The target is an OmpA family protein from Lysobacter.

Target sequence: MSLLIAGTVMAACACASDRVPESGRDGEDRIVFSDPADFIGVTFKAGRPRAGEAPTIEALQSPVDVKALESDLELLKTAPANIALGTAGFTDSAECSGDACRELSLRRAKFLANWLFSHGIPRSRLSGPKGFGAEQAIGDNTTEEGRARNRRAYISYE

Starting minibinder: MSLEEKVKEILGKMTKKQMIKRIDKKLNKMDREELLYKYNFLNNVLEYVRRVNSFEKIVEFVVRKLKKMSEKDREIFLELLQEIADEQ

All structures and binding outcomes here are computed, not measured.

## Round 1: K6E + N28D + Y37E

Binder N28 touches target E145 and hydrogen-bonds to R149, while binder Y37 rests against target I40 and K67. Binder K6 has no steady partner. Is the edited binder predicted to be less sticky?

Result: Yes, far less, with no reliable bound position. Trading an aromatic ring for a charge beside hydrophobic target I40 may hurt, but the edits' effects cannot be separated.

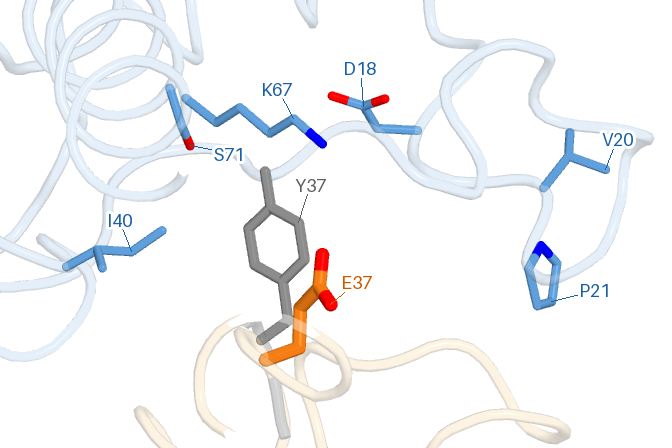
Y37E, with the old side chain gray, the new one orange, and target residues including I40 and K67 blue. Here and below, any dashes link polar atoms that lie close in one sampled model; the description keeps to bonds found in a majority of the models.

## Round 2: E34D + Y37Q + E47F

Binder Y37 contacts target I40 and K67, binder E47 meets target I138, and binder E34 has no lasting contact. What do these edits do to predicted affinity?

Result: They lower it sharply, leaving the binder's placement uncertain. Losing its Y37 ring is again one possible cause.

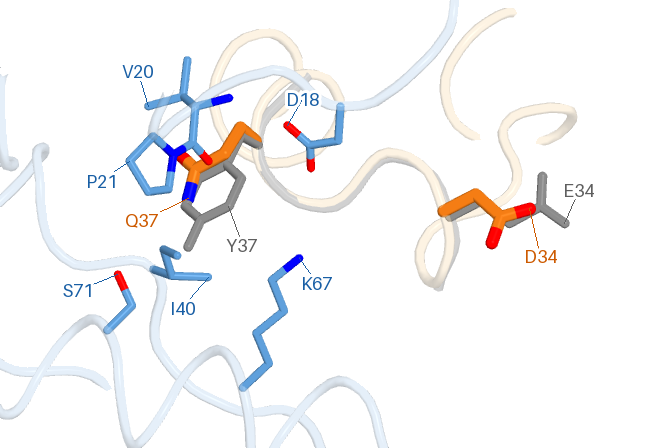
Y37Q + E34D overlaid on the earlier pose, with target I40, K67 and S71.

## Round 3: R32N + N43Y + D73Y

Binder R32, in a loop, touches target V64 and forms a salt bridge with D65. Binder N43 grazes target I138 and R149, and binder D73 has no steady partner. What happens to modelled affinity?

Result: It falls steeply, and no convincing complex forms. Asparagine cannot keep the salt bridge, which may contribute.

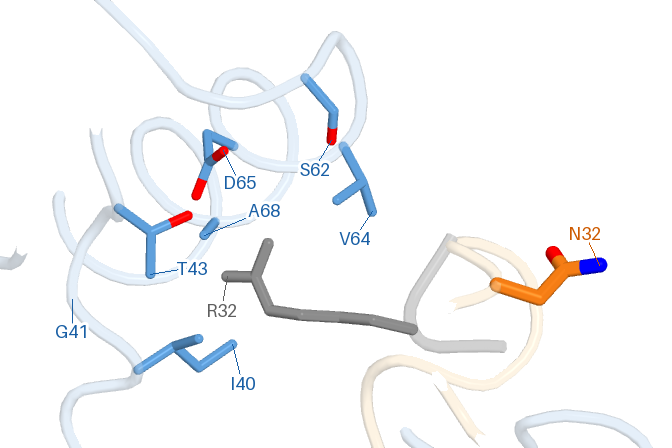
R32N overlaid on the earlier pose, with target V64 and D65.

## Round 4: N28D + D73K + Q82E

Only binder N28, on helix 2, has steady partners here: target E145 and R149. The other two positions lie on helix 5. In which direction do the edits push predicted binding?

Result: Far downward. With no dependable pose, contacts cannot tell us which change of charge matters.

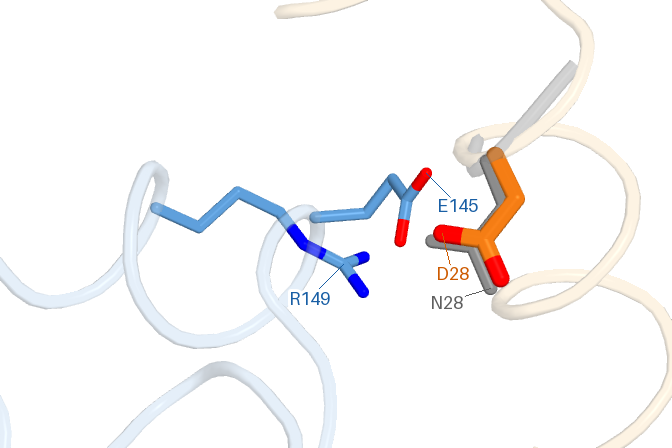
N28D overlaid on the earlier pose, with target E145 and R149.

## Round 5: E33F

Binder loop residue E33 hydrogen-bonds to target S62 and leans on V64. Is the phenylalanine variant expected to bind less well than the best design so far?

Result: Yes, much less well, and it finds no clear placement. A bulky ring that cannot make the hydrogen bond probably suits this spot poorly.

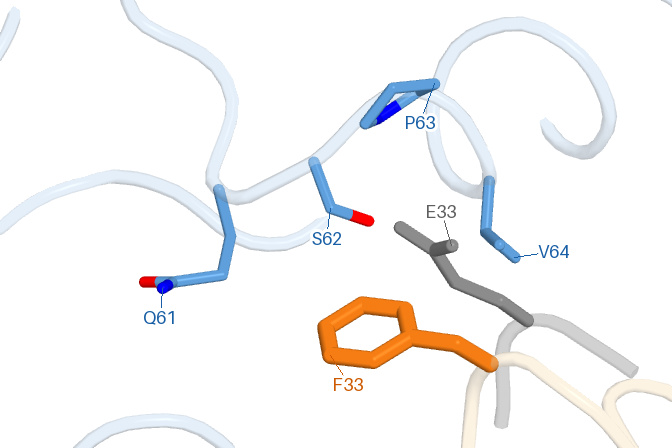
E33F with target S62, P63 and V64.

## Round 6: E33L

The same binder glutamate, beside target S62 and V64, now becomes leucine. Does the modelled binder become less sticky?

Result: Yes, far less, again without a reliable pose. Both hydrophobic replacements fare badly, suggesting that polarity or charge matters here.

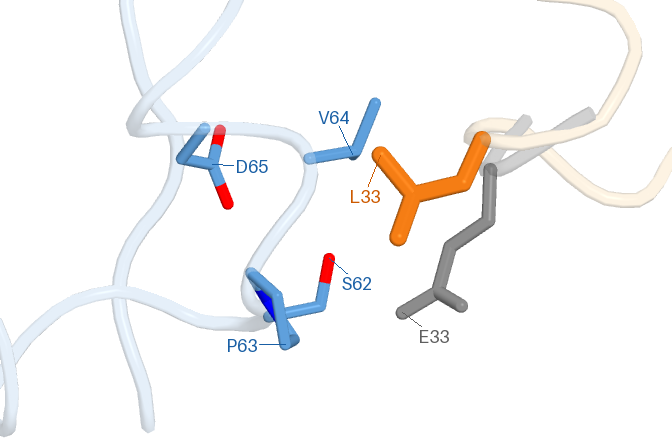
E33L overlaid on the earlier pose, with target S62 and V64.

## Round 7: E47S

Binder E47, on helix 3, lies against target I138. What does a small, neutral serine do to predicted affinity?

Result: It raises it greatly, and E47S is carried forward. Serine still touches target I138, while binder K68 stops packing against target D38. These contacts do not explain the gain, though removing a charge beside a hydrophobic residue may make shedding water less costly.

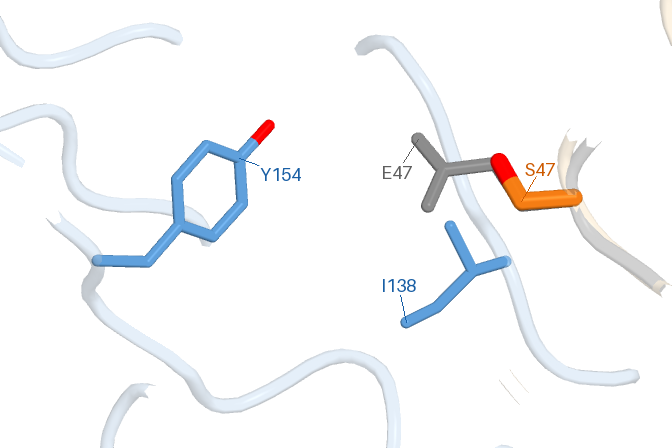
E47S with target I138 and Y154.

## Round 8: L36Q + K72A + F77Y

Binder L36, on helix 3, nestles among target I40, V64, K67 and A68, and its backbone hydrogen-bonds to target D26. Binder K72 and F77 brush target E28 and G27, respectively. What happens to computed affinity?

Result: It drops sharply, with no settled pose. Polar glutamine in a largely hydrophobic patch is the likeliest cause, although it is not tested alone.

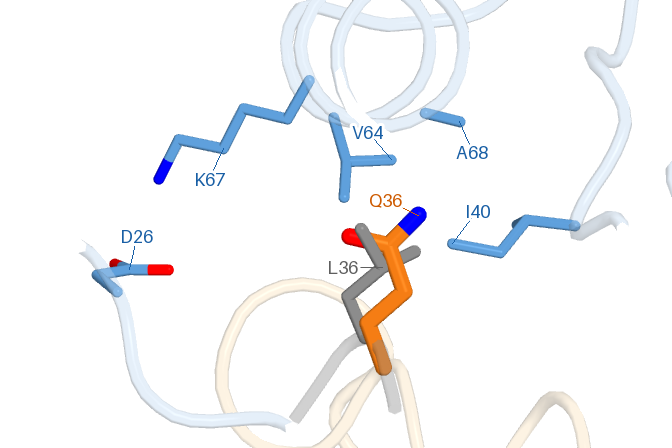
L36Q with target I40, V64, K67 and A68.

## Round 9: D24E + N28D

On binder helix 2, D24 forms a salt bridge with target R149. Binder N28 hydrogen-bonds to that arginine and touches target E145. Which way does this pair push predicted binding?

Result: Nowhere much, so neither edit is kept. In a shifted pose, binder D28 takes over the salt bridge, binder E24 only skims the target, and binder F61 meets target A37. One bridge may simply compensate for the other. N28D, present in rounds 1 and 4, appears tolerable in this setting.

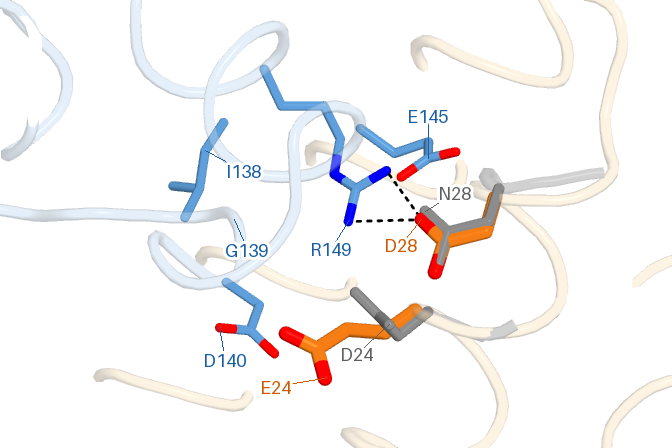
D24E + N28D with target D140, E145 and R149.

## Round 10: R32K + L36P + Y37E

Binder R32 pairs with target D65. Binder L36 and Y37 both cover target I40 and hydrogen-bond through their backbones to target D26. Is this variant predicted to bind less well?

Result: Yes, far less well, with no trustworthy placement. Proline could distort helix 3, and glutamate removes an aromatic surface, but no single edit can be blamed.

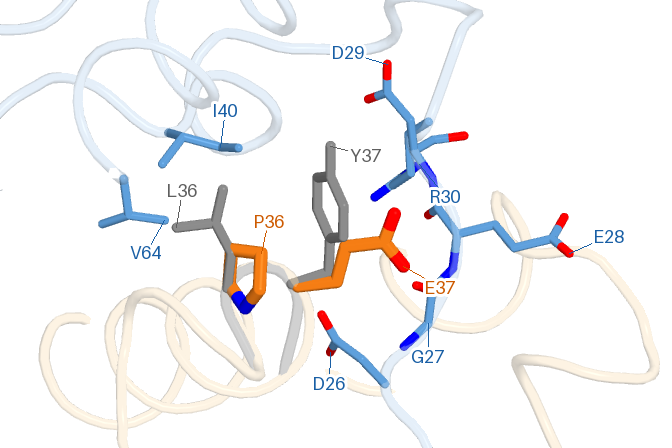
L36P + Y37E overlaid on the earlier pose, with target D26, I40 and V64.

## Round 11: D24E + L35S + D73N

Binder D24 pairs with target R149, and binder loop residue L35 touches target D26. Binder D73 contacts target G27 and hydrogen-bonds to the backbone of E28. Is the variant expected to be less sticky?

Result: No, it is stickier, and all three edits stay. The pose shifts. Binder E24 keeps the salt bridge and adds a hydrogen bond to target D140's backbone, despite their like charges. Binder N73 hydrogen-bonds to target D29 and the backbone of G24, while binder S35 only grazes target E22.

Elsewhere, binder Y37, Y39 and K68 gain contacts with target R25, R149 and V32, respectively. A neutral amide may suit the target's acidic loop better than aspartate, but the credit belongs to the set.

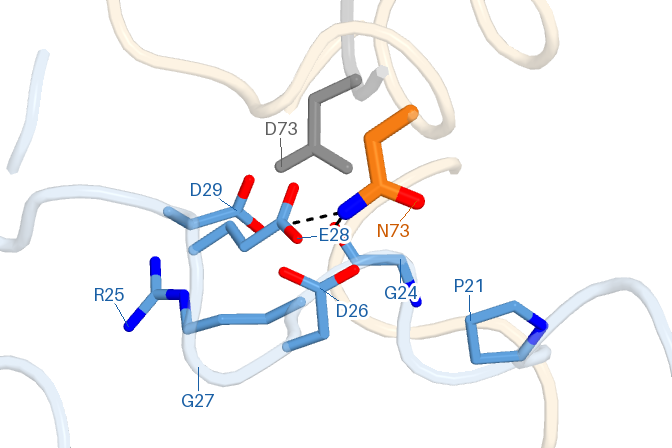
D73N with target G24, G27, E28 and D29.

## Round 12: E9K + Y48A

Neither binder E9, on helix 1, nor binder Y48, on helix 3, steadily touches the target. What do the edits do to modelled affinity?

Result: They raise it, and both are kept. Neither new residue makes steady contact, so the effect may be indirect. As the pose shifts, binder L46 and S47 settle against target I138, and binder N40 hydrogen-bonds to target F39's backbone. Binder Y39, N44 and K68 lose hydrogen bonds.

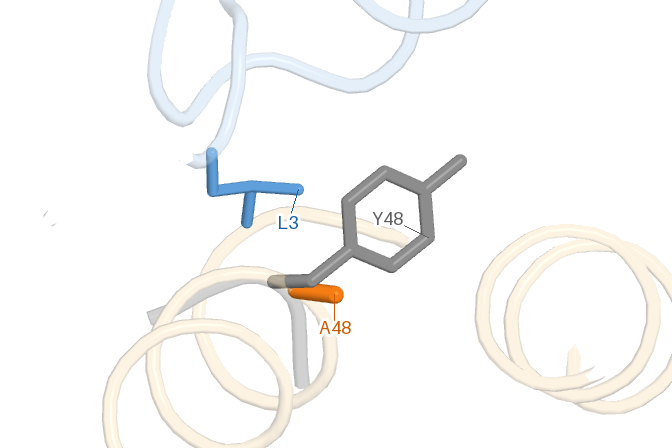
Y48A, with the old binder overlaid on the new pose and target L3 drawn.

## Round 13: R32E + E34D

Binder R32 still touches target V64 and pairs with D65, while binder E34 has no steady partner. What happens to predicted affinity?

Result: It plunges, and no reliable complex emerges. The charge reversal plausibly turns attraction to target D65 into repulsion, although E34D could also contribute.

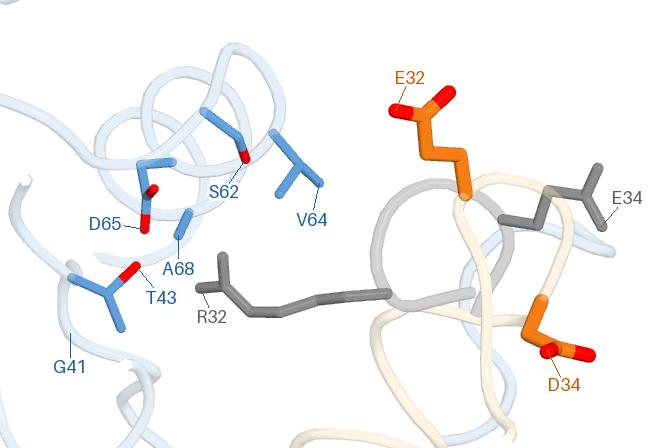
R32E + E34D overlaid on the earlier pose, with target V64 and D65.

## Round 14: E24Q + R51K

Binder E24 hydrogen-bonds to target D140's backbone, close to its negative side chain. Binder R51, on helix 3, has no lasting contact. In which direction does computed binding move?

Result: Far downward. Binder Q24 hydrogen-bonds to target R149, and binder K51 finds no steady partner. The shifted pose restores binder N44's bond to target A37 but loses the contacts gained in round 12. That lost packing against target I138 may matter, though which edit causes it is unclear.

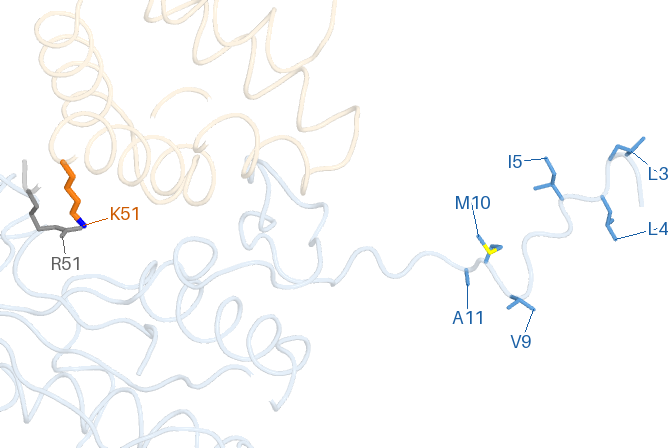
R51K with target residues including L3, I5 and M10.

## Round 15: L36K

Binder L36 sits against target I40, V64 and K67. Is the lysine variant predicted to bind less well than the best design so far?

Result: Yes, much less well, with no clear pose. This edit isolates the position: a positive charge probably fits poorly between hydrophobic side chains and the target's own lysine.

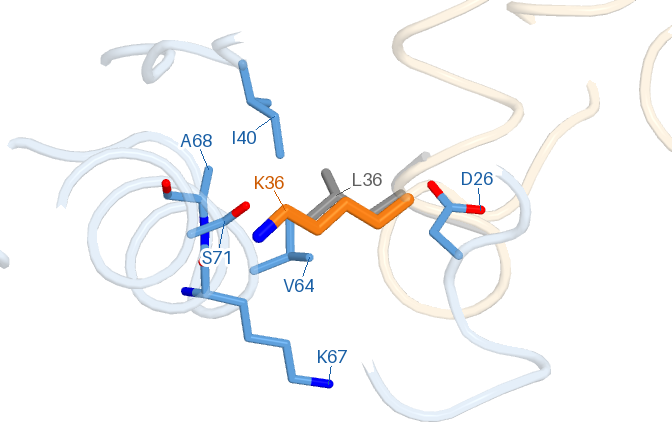
L36K overlaid on the earlier pose, with target I40, V64 and K67.

## Round 16: E34K + F77R

Binder E34, in a loop, and F77, on helix 5, currently have no steady target contacts. Does the modelled binder become less sticky?

Result: No, it becomes stickier, and both edits are carried forward. Binder R77 hydrogen-bonds to target G27's backbone, and binder K34 brushes target D26. With a shift in pose, binder Y39 and N44 regain hydrogen bonds, N40 loses its own, and F61 meets target A37. Added positive charge may complement the acidic target stretch from D26 to D29, though neither edit is tested alone.

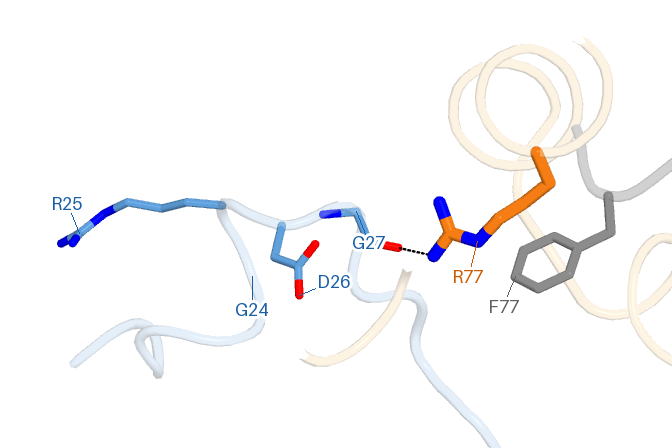
F77R with target G24, R25, D26 and G27.

## Round 17: L27Y + M69I + R77I

Binder L27, on helix 2, rests on target R149, and binder loop residue M69 on target D29. Binder R77 bonds to target G27's backbone. What do the edits do to predicted affinity?

Result: They lower it greatly, leaving no dependable placement. Crowding by tyrosine or the loss of arginine's charge and hydrogen bond could each contribute.

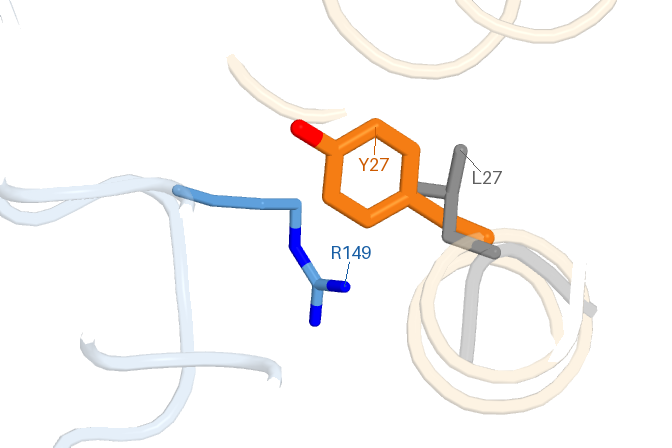
L27Y overlaid on the earlier pose, with target R149.

## What the predictions favor

The best design overall comes from round 16 and is predicted to bind far better than the start, with a confidently modelled interface. It carries E9K + D24E + E34K + L35S + E47S + Y48A + D73N + F77R.

Final sequence: MSLEEKVKKILGKMTKKQMIKRIEKKLNKMDREKSLYKYNFLNNVLSAVRRVNSFEKIVEFVVRKLKKMSEKNREIRLELLQEIADEQ

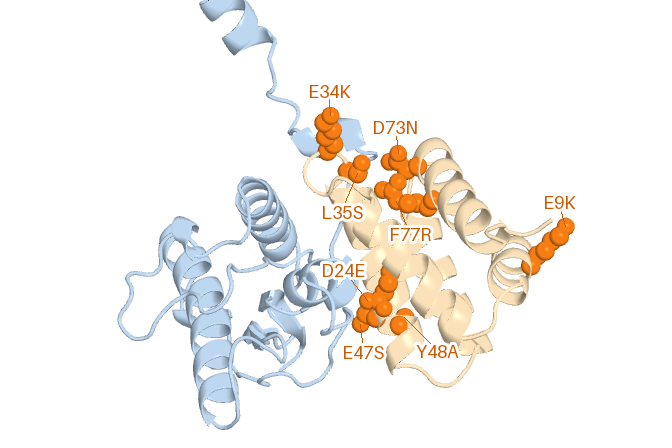
The final complex, with the target pale blue, the binder pale orange, and side chains that differ from the start as orange spheres.

The predictions favor hydrophobic packing from binder helix 3: L36 against target I40, V64 and A68, and aromatic Y37 against target I40. Beside target I138, they prefer small, neutral serine to glutamate at binder position 47, the only gain traced to a single edit. Binder L46 and R50 share that patch.

Around this core, they favor complementary charges and hydrogen bonds. Binder R32 pairs with target D65, and binder R64, K65 and K68 meet target D35 and D38. Acidic binder E24, with L27, N28 and Y39, surrounds target R149. Neutral N73 and positive R77 on the binder face the target's acidic loop, although their support comes from combined edits.

The clearest things to avoid are lysine at binder position 36 and hydrophobic residues at 33, even though E33's hydrogen bond is absent from the final model. Combined edits also argue, less directly, against glutamine or proline at binder position 36 and against giving up its R32 or Y37.